The target is a type II toxin-antitoxin system VapC family toxin from Brevundimonas.

Target sequence: MRYLLDTNVAIWLIAKPERLSGLTLERLGDTSNDLVVSAVSVVEVAIKRSLGKLDINERFIEELQAQDCRFLSVNVRHAWQVSSLPWIHRDPFDRLIVAQAQIEGATLVTSDRTLIDYDVQVLLV

Starting binder sequence: MSEAERELRRARRRFLILVRRGDLRGLARIGVRSPEDVLRRAEELYADDPSLITEAFREAIEEVREEFKRRRNQ

Structure prediction before any mutation:
Amino acid sequence: MRYLLDTNVAIWLIAKPERLSGLTLERLGDTSNDLVVSAVSVVEVAIKRSLGKLDINERFIEELQAQDCRFLSVNVRHAWQVSSLPWIHRDPFDRLIVAQAQIEGATLVTSDRTLIDYDVQVLLV
Amino acid sequence: MSEAERELRRARRRFLILVRRGDLRGLARIGVRSPEDVLRRAEELYADDPSLITEAFREAIEEVREEFKRRRNQ
């Protein structure tokens, strides 16, 4: 299965893995599942870090790669898919990540219950 | 990325997740059955760059080591 981690889950995986349940960790540790992090999440982290709003290691990308996470670029199809999303949620980072999950056929891994209402498979953590 | 690098990253993922879960049975299945095995495996997997073990996972490694010690003494 392909898991697209939202920004918070990616941060928790490397910095606060105690925030993840034992069942979630079991699924994320199963190497038959692909772990994917969006470039959108990297942008969000970079912005927050540059503003002093997130204390995260400068090696964030390398730490995710060491955990067998792969990165997903944003392409034109991902970007345009946002136009088809209902207005359930207004955060443009989250809307892009949902659109990417739809296009890539990925299961979105998130703690945000409002994202359940999108047309995407969700693993709620 | 080479096949060896991919295999190393998968081994790191499995090891650290099992450690964080405190899953001693899962660790035993990958050959980690003692406090000494936990440290040896971490050193093997991260020999080229130990700083890739985050502080959160170093804490989890120590917790698992202590659990193995407690079970040895029972």

All structures and changes in binding described here are computed predictions, not measurements.

## Design 1: positions 10 and 57

With histidine in place of Arg10 and glycine in place of Phe57, the binder ranks far below the starting design for predicted binding. His10 still touches target Thr31, but Gly57 gives up the phenyl ring's contact with target Pro17. Binder Arg20 and Thr54 also lose contacts. Glycine may both uncover Pro17 and loosen the fourth helix, although the two mutations cannot be judged separately.

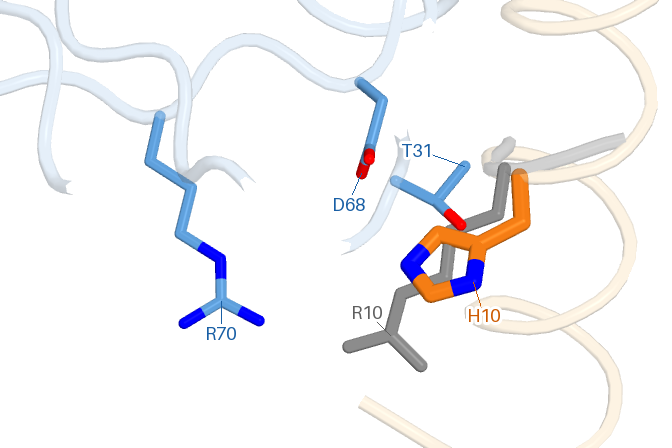
Histidine in place of Arg10 near target Thr31, Asp68 and Arg70, with the old side chain gray, the new one orange and target residues blue. These views use one predicted model apiece and draw its polar contacts as dashes; the text counts only contacts that most of the models share.

## Design 2: positions 9 and 59

Glutamate in place of Arg9, with arginine in place of Glu59, is predicted to underperform the starting design badly. No reliable binding arrangement emerges. Binder Arg9 lies against target Gln65 and Asp68, where glutamate could meet charge repulsion, whereas binder Glu59 has no lasting contact to lose.

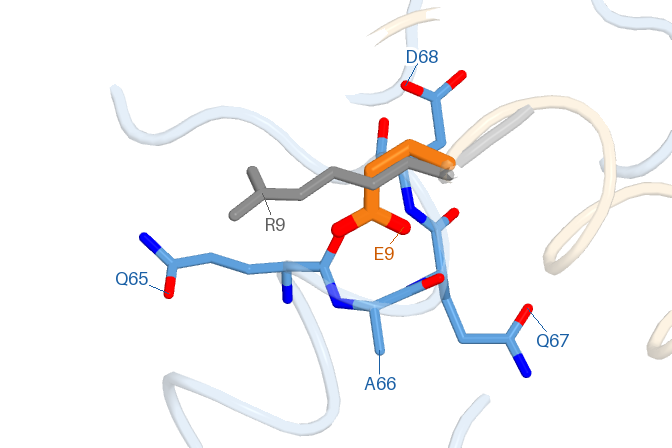
Glutamate in place of Arg9, overlaid on the earlier pose, near target Gln65 and Asp68.

## Design 3: position 21

With tryptophan in place of Arg21, the modelled interface is much less stable. The binder can no longer be placed with confidence. Arginine lies across target Leu25 and Glu26, which probably suit a flexible, positive side chain better than a rigid, bulky ring.

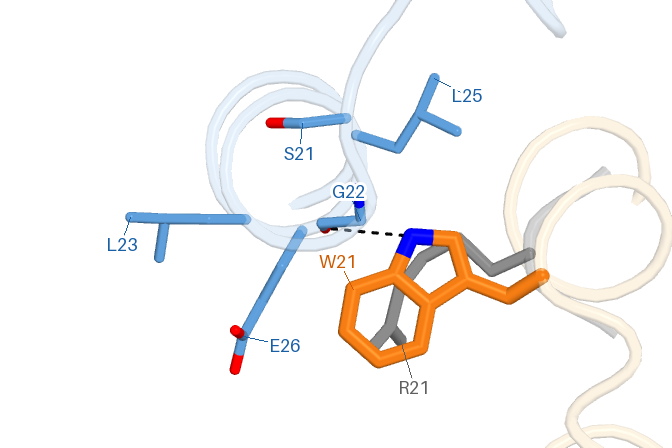
Tryptophan in place of Arg21, near target Leu25 and Glu26.

## Design 4: position 9

Following the introduction of lysine in place of Arg9, predicted binding is sharply reduced. The pose becomes uncertain even though the charge is kept. Contact with target Gln65 and Asp68 may therefore depend on arginine's reach or its flat guanidinium group.

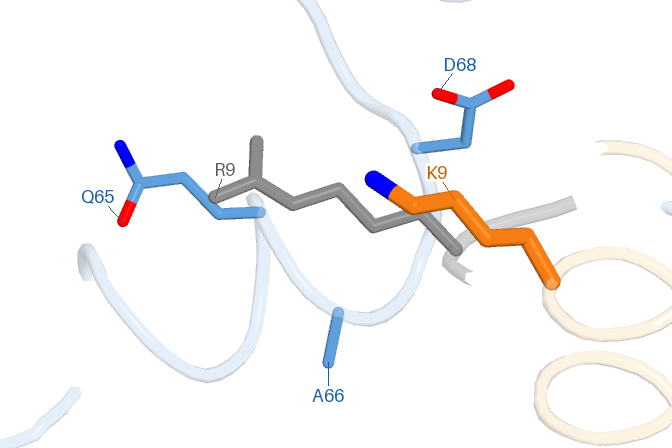
Lysine in place of Arg9, near target Gln65, Ala66 and Asp68.

## Design 5: positions 6, 12, 13 and 17

This design has tryptophan in place of Arg6, tyrosine in place of Arg12, serine in place of Arg13 and threonine in place of Ile17. Predicted affinity falls steeply, and no dependable pose is found. In the starting binder, Arg13 hydrogen-bonds to the backbone of target Leu28, Asp30 and Asn33 and forms a salt bridge with Asp68, while Ile17 covers target Leu25 and Gly29. Smaller polar residues probably cannot fill these roles, though any of the four mutations may contribute.

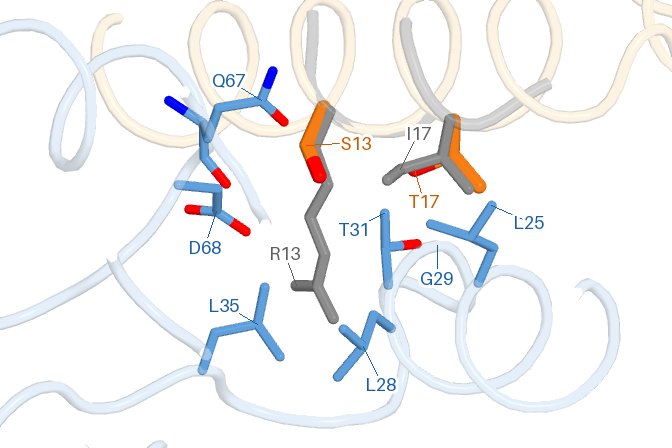
Serine in place of Arg13 and threonine in place of Ile17, overlaid on the earlier pose, near target Leu25, Leu28, Gly29 and Asp68.

## Design 6: position 13

With isoleucine in place of Arg13 alone, computed binding is far worse than that of the starting design. The binder has no well-defined position. Isoleucine offers neither side-chain hydrogen-bond donors for the target backbone nor a charge for target Asp68, which suggests that Arg13 is a polar anchor.

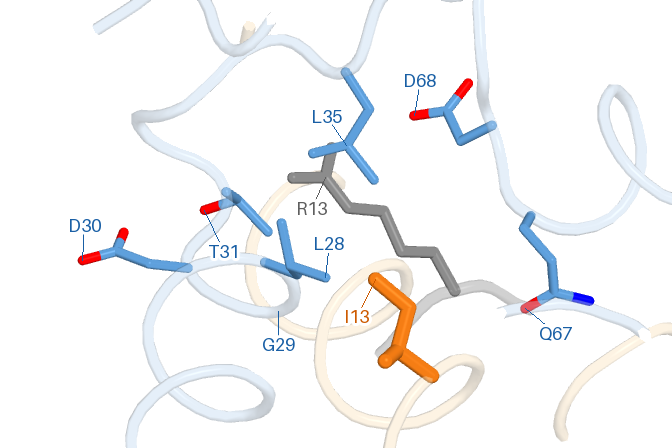
Isoleucine in place of Arg13, near target Leu28, Asp30 and Asp68.

## Design 7: positions 9, 12, 52 and 57

The mutations are serine in place of Arg9, valine in place of Arg12, phenylalanine in place of Leu52 and glutamine in place of Phe57. The variant ranks far below the starting design for predicted binding and lacks a credible pose. Losing binder Arg9 could suffice, given design 4, but residues facing target Glu62, Ala66 and Pro17 change too.

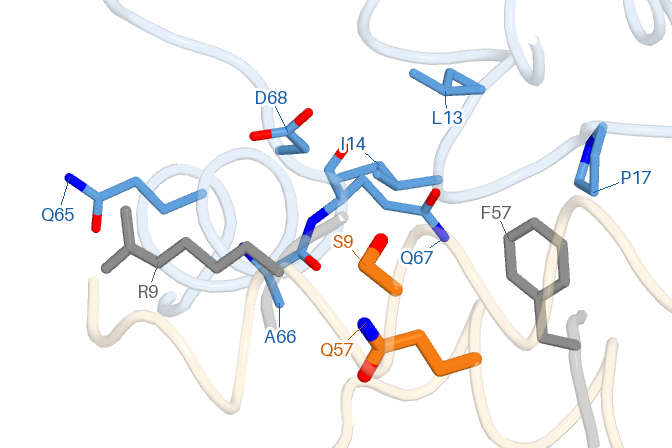
Serine in place of Arg9 and glutamine in place of Phe57, overlaid on the earlier pose, near target Pro17, Gln65 and Asp68.

## Design 8: positions 20 and 21

Leucine in place of Arg20, with lysine in place of Arg21, is predicted to outperform the starting design. Leu20 lets go of target Glu18 but keeps Pro17 and Leu25, nonpolar partners that plausibly suit it better than they suit arginine. Lys21 retains target Leu25 and Glu26. Elsewhere, binder Arg12 settles against target Ala66, and binder Tyr46 hydrogen-bonds to target Gln67. Both mutations are carried forward in what becomes the current lead.

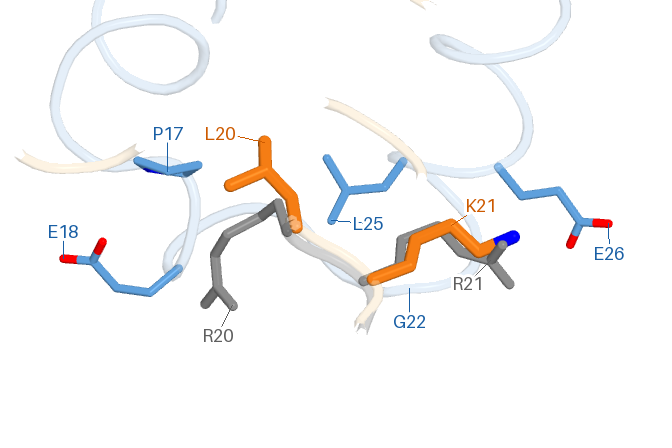
Leucine in place of Arg20 and lysine in place of Arg21, near target Pro17, Glu18, Leu25 and Glu26.

## Design 9: position 4

With glutamate in place of Ala4, the modelled interface is plausibly more stable than that of the current lead. Neither residue holds a contact with the target, so the contacts do not explain the gain. The mutation is kept.

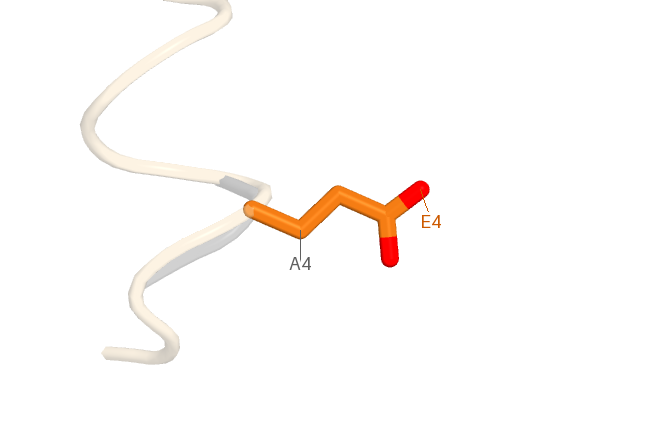
Glutamate in place of Ala4, with no target residue close enough to be drawn.

## Design 10: positions 16, 59, 60 and 62

This design has tyrosine in place of Leu16, arginine in place of Glu59, tyrosine in place of Ala60 and alanine in place of Glu62. Following these mutations, predicted binding is enhanced. Tyr16 keeps leucine's contact with target Gln67, and now also touches target Leu13 and hydrogen-bonds to its backbone. Tyr60 reaches a surface that alanine does not, resting on target Pro17 and bonding to the Glu18 backbone.

Binder positions 59 and 62 stay off the interface, and binder Arg9 and Thr54 each lose a hydrogen bond to the target backbone. The tyrosines, each pairing a ring with a hydroxyl, are the likeliest source of the gain, but neither is tested alone. All four mutations enter the current lead.

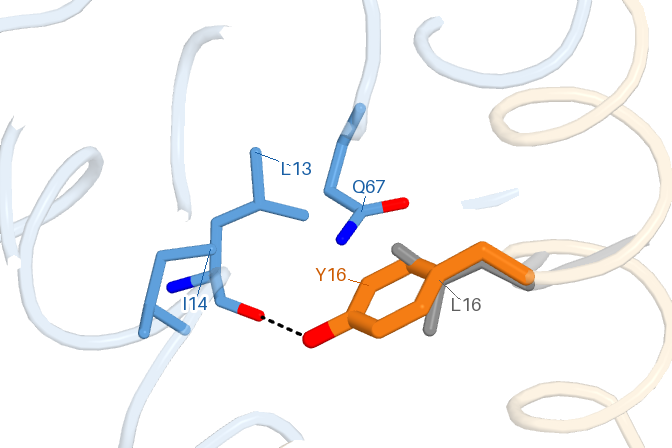
Tyrosine in place of Leu16, near target Leu13, Ile14 and Gln67.

## Design 11: position 52

With glutamate in place of Leu52, predicted affinity goes down. Leucine, on a binder loop, lies against target Glu62, Glu63 and Ala66, whereas glutamate keeps only Ala66. An acidic side chain probably fits poorly beside the two target glutamates.

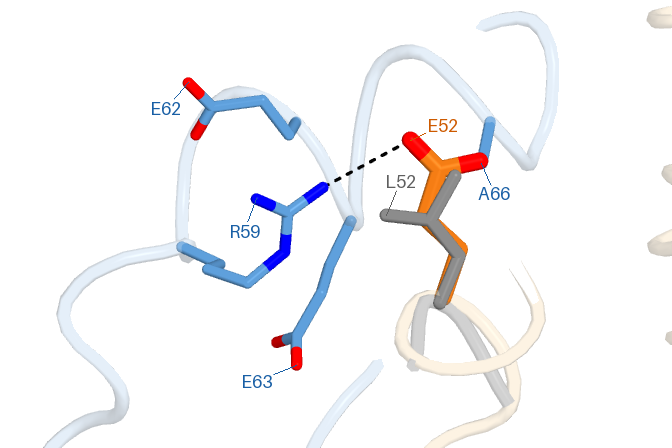
Glutamate in place of Leu52, near target Glu62, Glu63 and Ala66.

## Design 12: positions 17 and 54

With phenylalanine in place of Ile17 and serine in place of Thr54, computed binding is about on par with the current lead. Phe17 adds target Leu13 and Leu35 to isoleucine's partners, Leu25, Leu28 and Gly29. Ser54 trades contact with target Glu63 for a hydrogen bond to the Ile14 backbone. The broader hydrophobic contact brings no clear net gain, and neither mutation is kept.

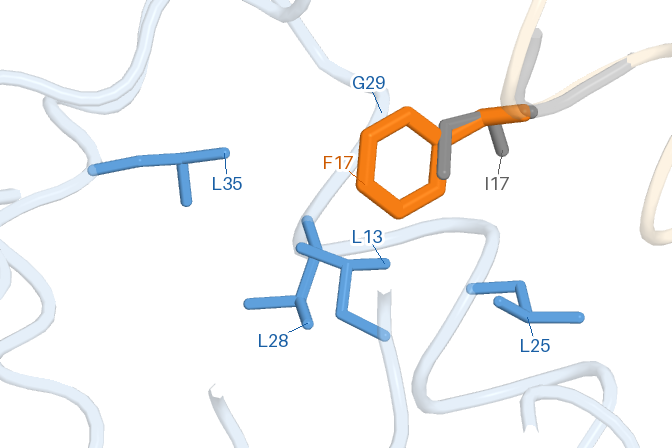
Phenylalanine in place of Ile17, near target Leu13, Leu25, Leu28 and Leu35.

## Design 13: position 13

The variant with phenylalanine in place of Arg13 ranks far below the current lead for predicted binding. The ring touches target Leu28, Gly29, Leu35 and Gln67, but the backbone hydrogen bonds and the salt bridge to target Asp68 disappear. Binder Arg14, Tyr16 and Ile17 also lose contacts. Nonpolar bulk appears unable to replace arginine's polar network.

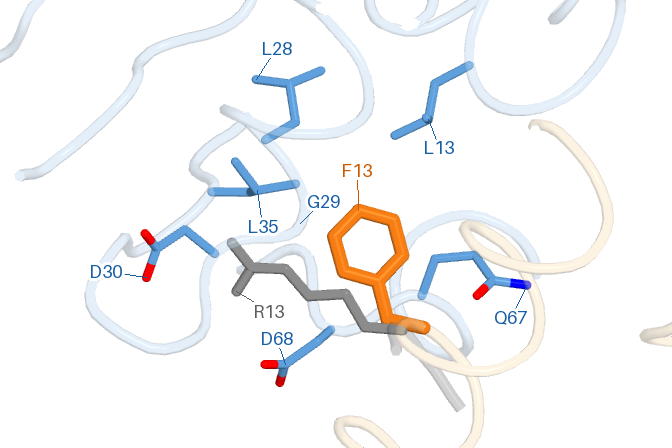
Phenylalanine in place of Arg13, near target Leu28, Leu35, Gln67 and Asp68.

## Design 14: positions 21, 24, 35 and 38

Arginine in place of Lys21, phenylalanine in place of Leu24, leucine in place of Pro35 and alanine in place of Val38 together are predicted to underperform the current lead. Arg21 keeps target Leu25 and Glu26, and the other three positions have no lasting target contact. They may instead disturb the packing of the binder's second and third helices. Other contacts shift in both directions and offer no clear explanation.

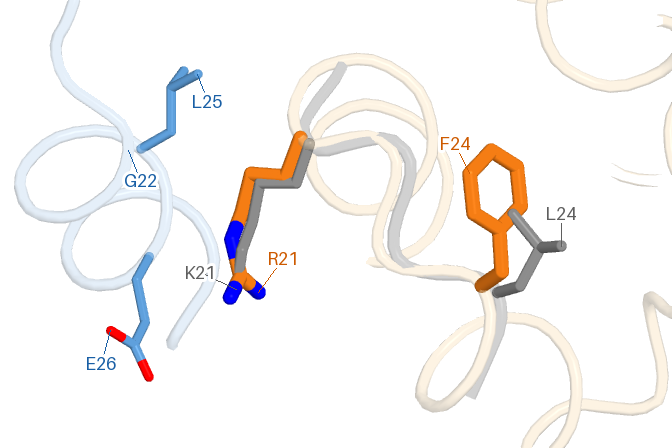
Arginine in place of Lys21 and phenylalanine in place of Leu24, with target Gly22, Leu25 and Glu26.

## Design 15: positions 13, 17, 46 and 49

Here the binder has lysine in place of Arg13, alanine in place of Ile17, threonine in place of Tyr46 and glutamate in place of Asp49. The modelled interface is much less stable, with no trustworthy pose. Lysine probably cannot reproduce arginine's several hydrogen bonds, and alanine offers little to target Leu25 and Leu28. The hydrogen bond from Tyr46 to target Gln67 and the salt bridge from Asp49 to target Arg59 are also at stake, so no single cause can be assigned.

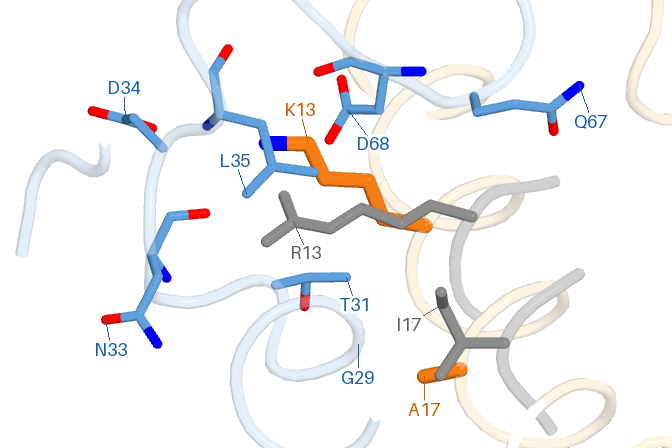
Lysine in place of Arg13 and alanine in place of Ile17, overlaid on the earlier pose, near target Gly29, Asn33, Leu35 and Asp68.

## Design 16: positions 16, 21, 52 and 60

The mutations are phenylalanine in place of Tyr16, arginine in place of Lys21, glutamate in place of Leu52 and alanine in place of Tyr60. Following them, predicted binding is reduced. Phe16 keeps its packing but loses the hydrogen bond to target Leu13, and Ala60 loses target Pro17 and Glu18. Glu52 now forms a salt bridge with target Arg59, while binder Asp49 loses its own. The result is consistent with useful tyrosines, but Glu52 is unfavorable even alone.

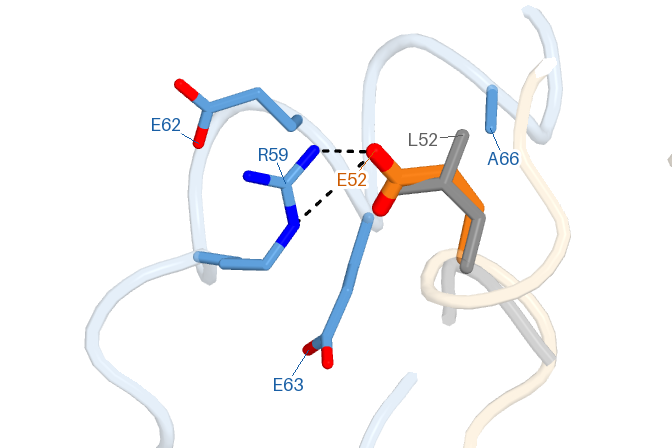
Glutamate in place of Leu52, near target Arg59, Glu62 and Ala66.

## Design 17: positions 17 and 21

With phenylalanine in place of Ile17 and arginine in place of Lys21, predicted affinity stays about the same. Phe17 again reaches target Leu13 and Leu35, and Arg21 adds a salt bridge to target Glu26. Both appear tolerated, but the added contacts bring no evident advantage, and the current lead stands.

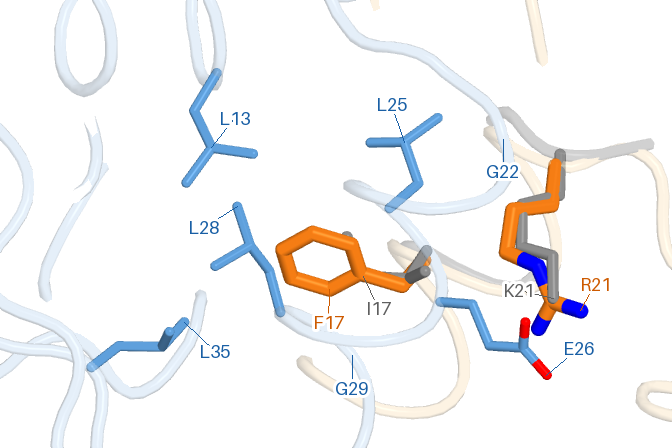
Phenylalanine in place of Ile17 and arginine in place of Lys21, near target Leu13, Leu25, Glu26 and Leu35.

## What the predictions favor

The best binder overall is design 10, which includes the mutations of designs 8 and 9. Its predicted binding is far better than that of the starting design, and its interface is modelled with confidence.

Final binder sequence: MSEEERELRRARRRFYILVLKGDLRGLARIGVRSPEDVLRRAEELYADDPSLITEAFRRYIAEVREEFKRRRNQ

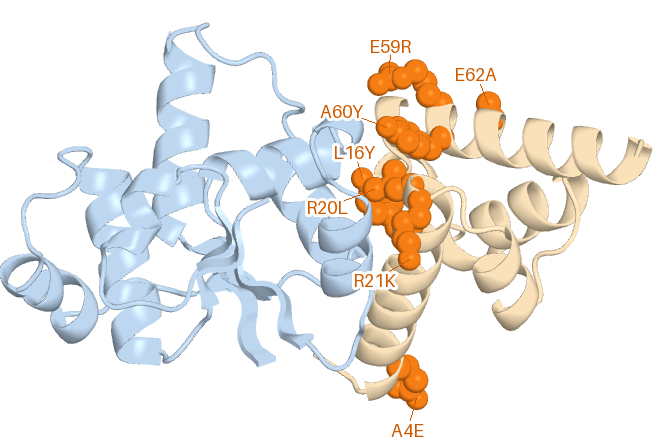
The final complex, with the target pale blue, the binder pale orange and side chains that differ from the start as orange spheres.

The predictions favor two arginines on the binder's first helix: Arg13, bonded to the backbone of target Leu28, Asp30 and Asn33 and paired with Asp68, and Arg9, beside target Gln65 and Asp68. Along the same helix, they favor isoleucine or phenylalanine at position 17 against target Leu25 and Leu28, leucine at 20 against target Pro17 and Leu25, and lysine or arginine at 21 beside target Glu26.

Tyrosines at binder positions 16 and 60 appear to suit the target by combining packing with hydrogen bonds to the backbone of Leu13 and Glu18, although their individual contributions are unresolved. Binder Leu52 covers target Glu62, Glu63 and Ala66, while binder Tyr46 and Asp49 supply polar links to target Gln67 and Arg59.

The predictions argue against replacing Arg9 or Arg13, and against tryptophan at position 21 or glutamate at 52. Combinations that shrink Ile17 or remove Phe57 also fare poorly, and additional contacts do not by themselves ensure better predicted binding.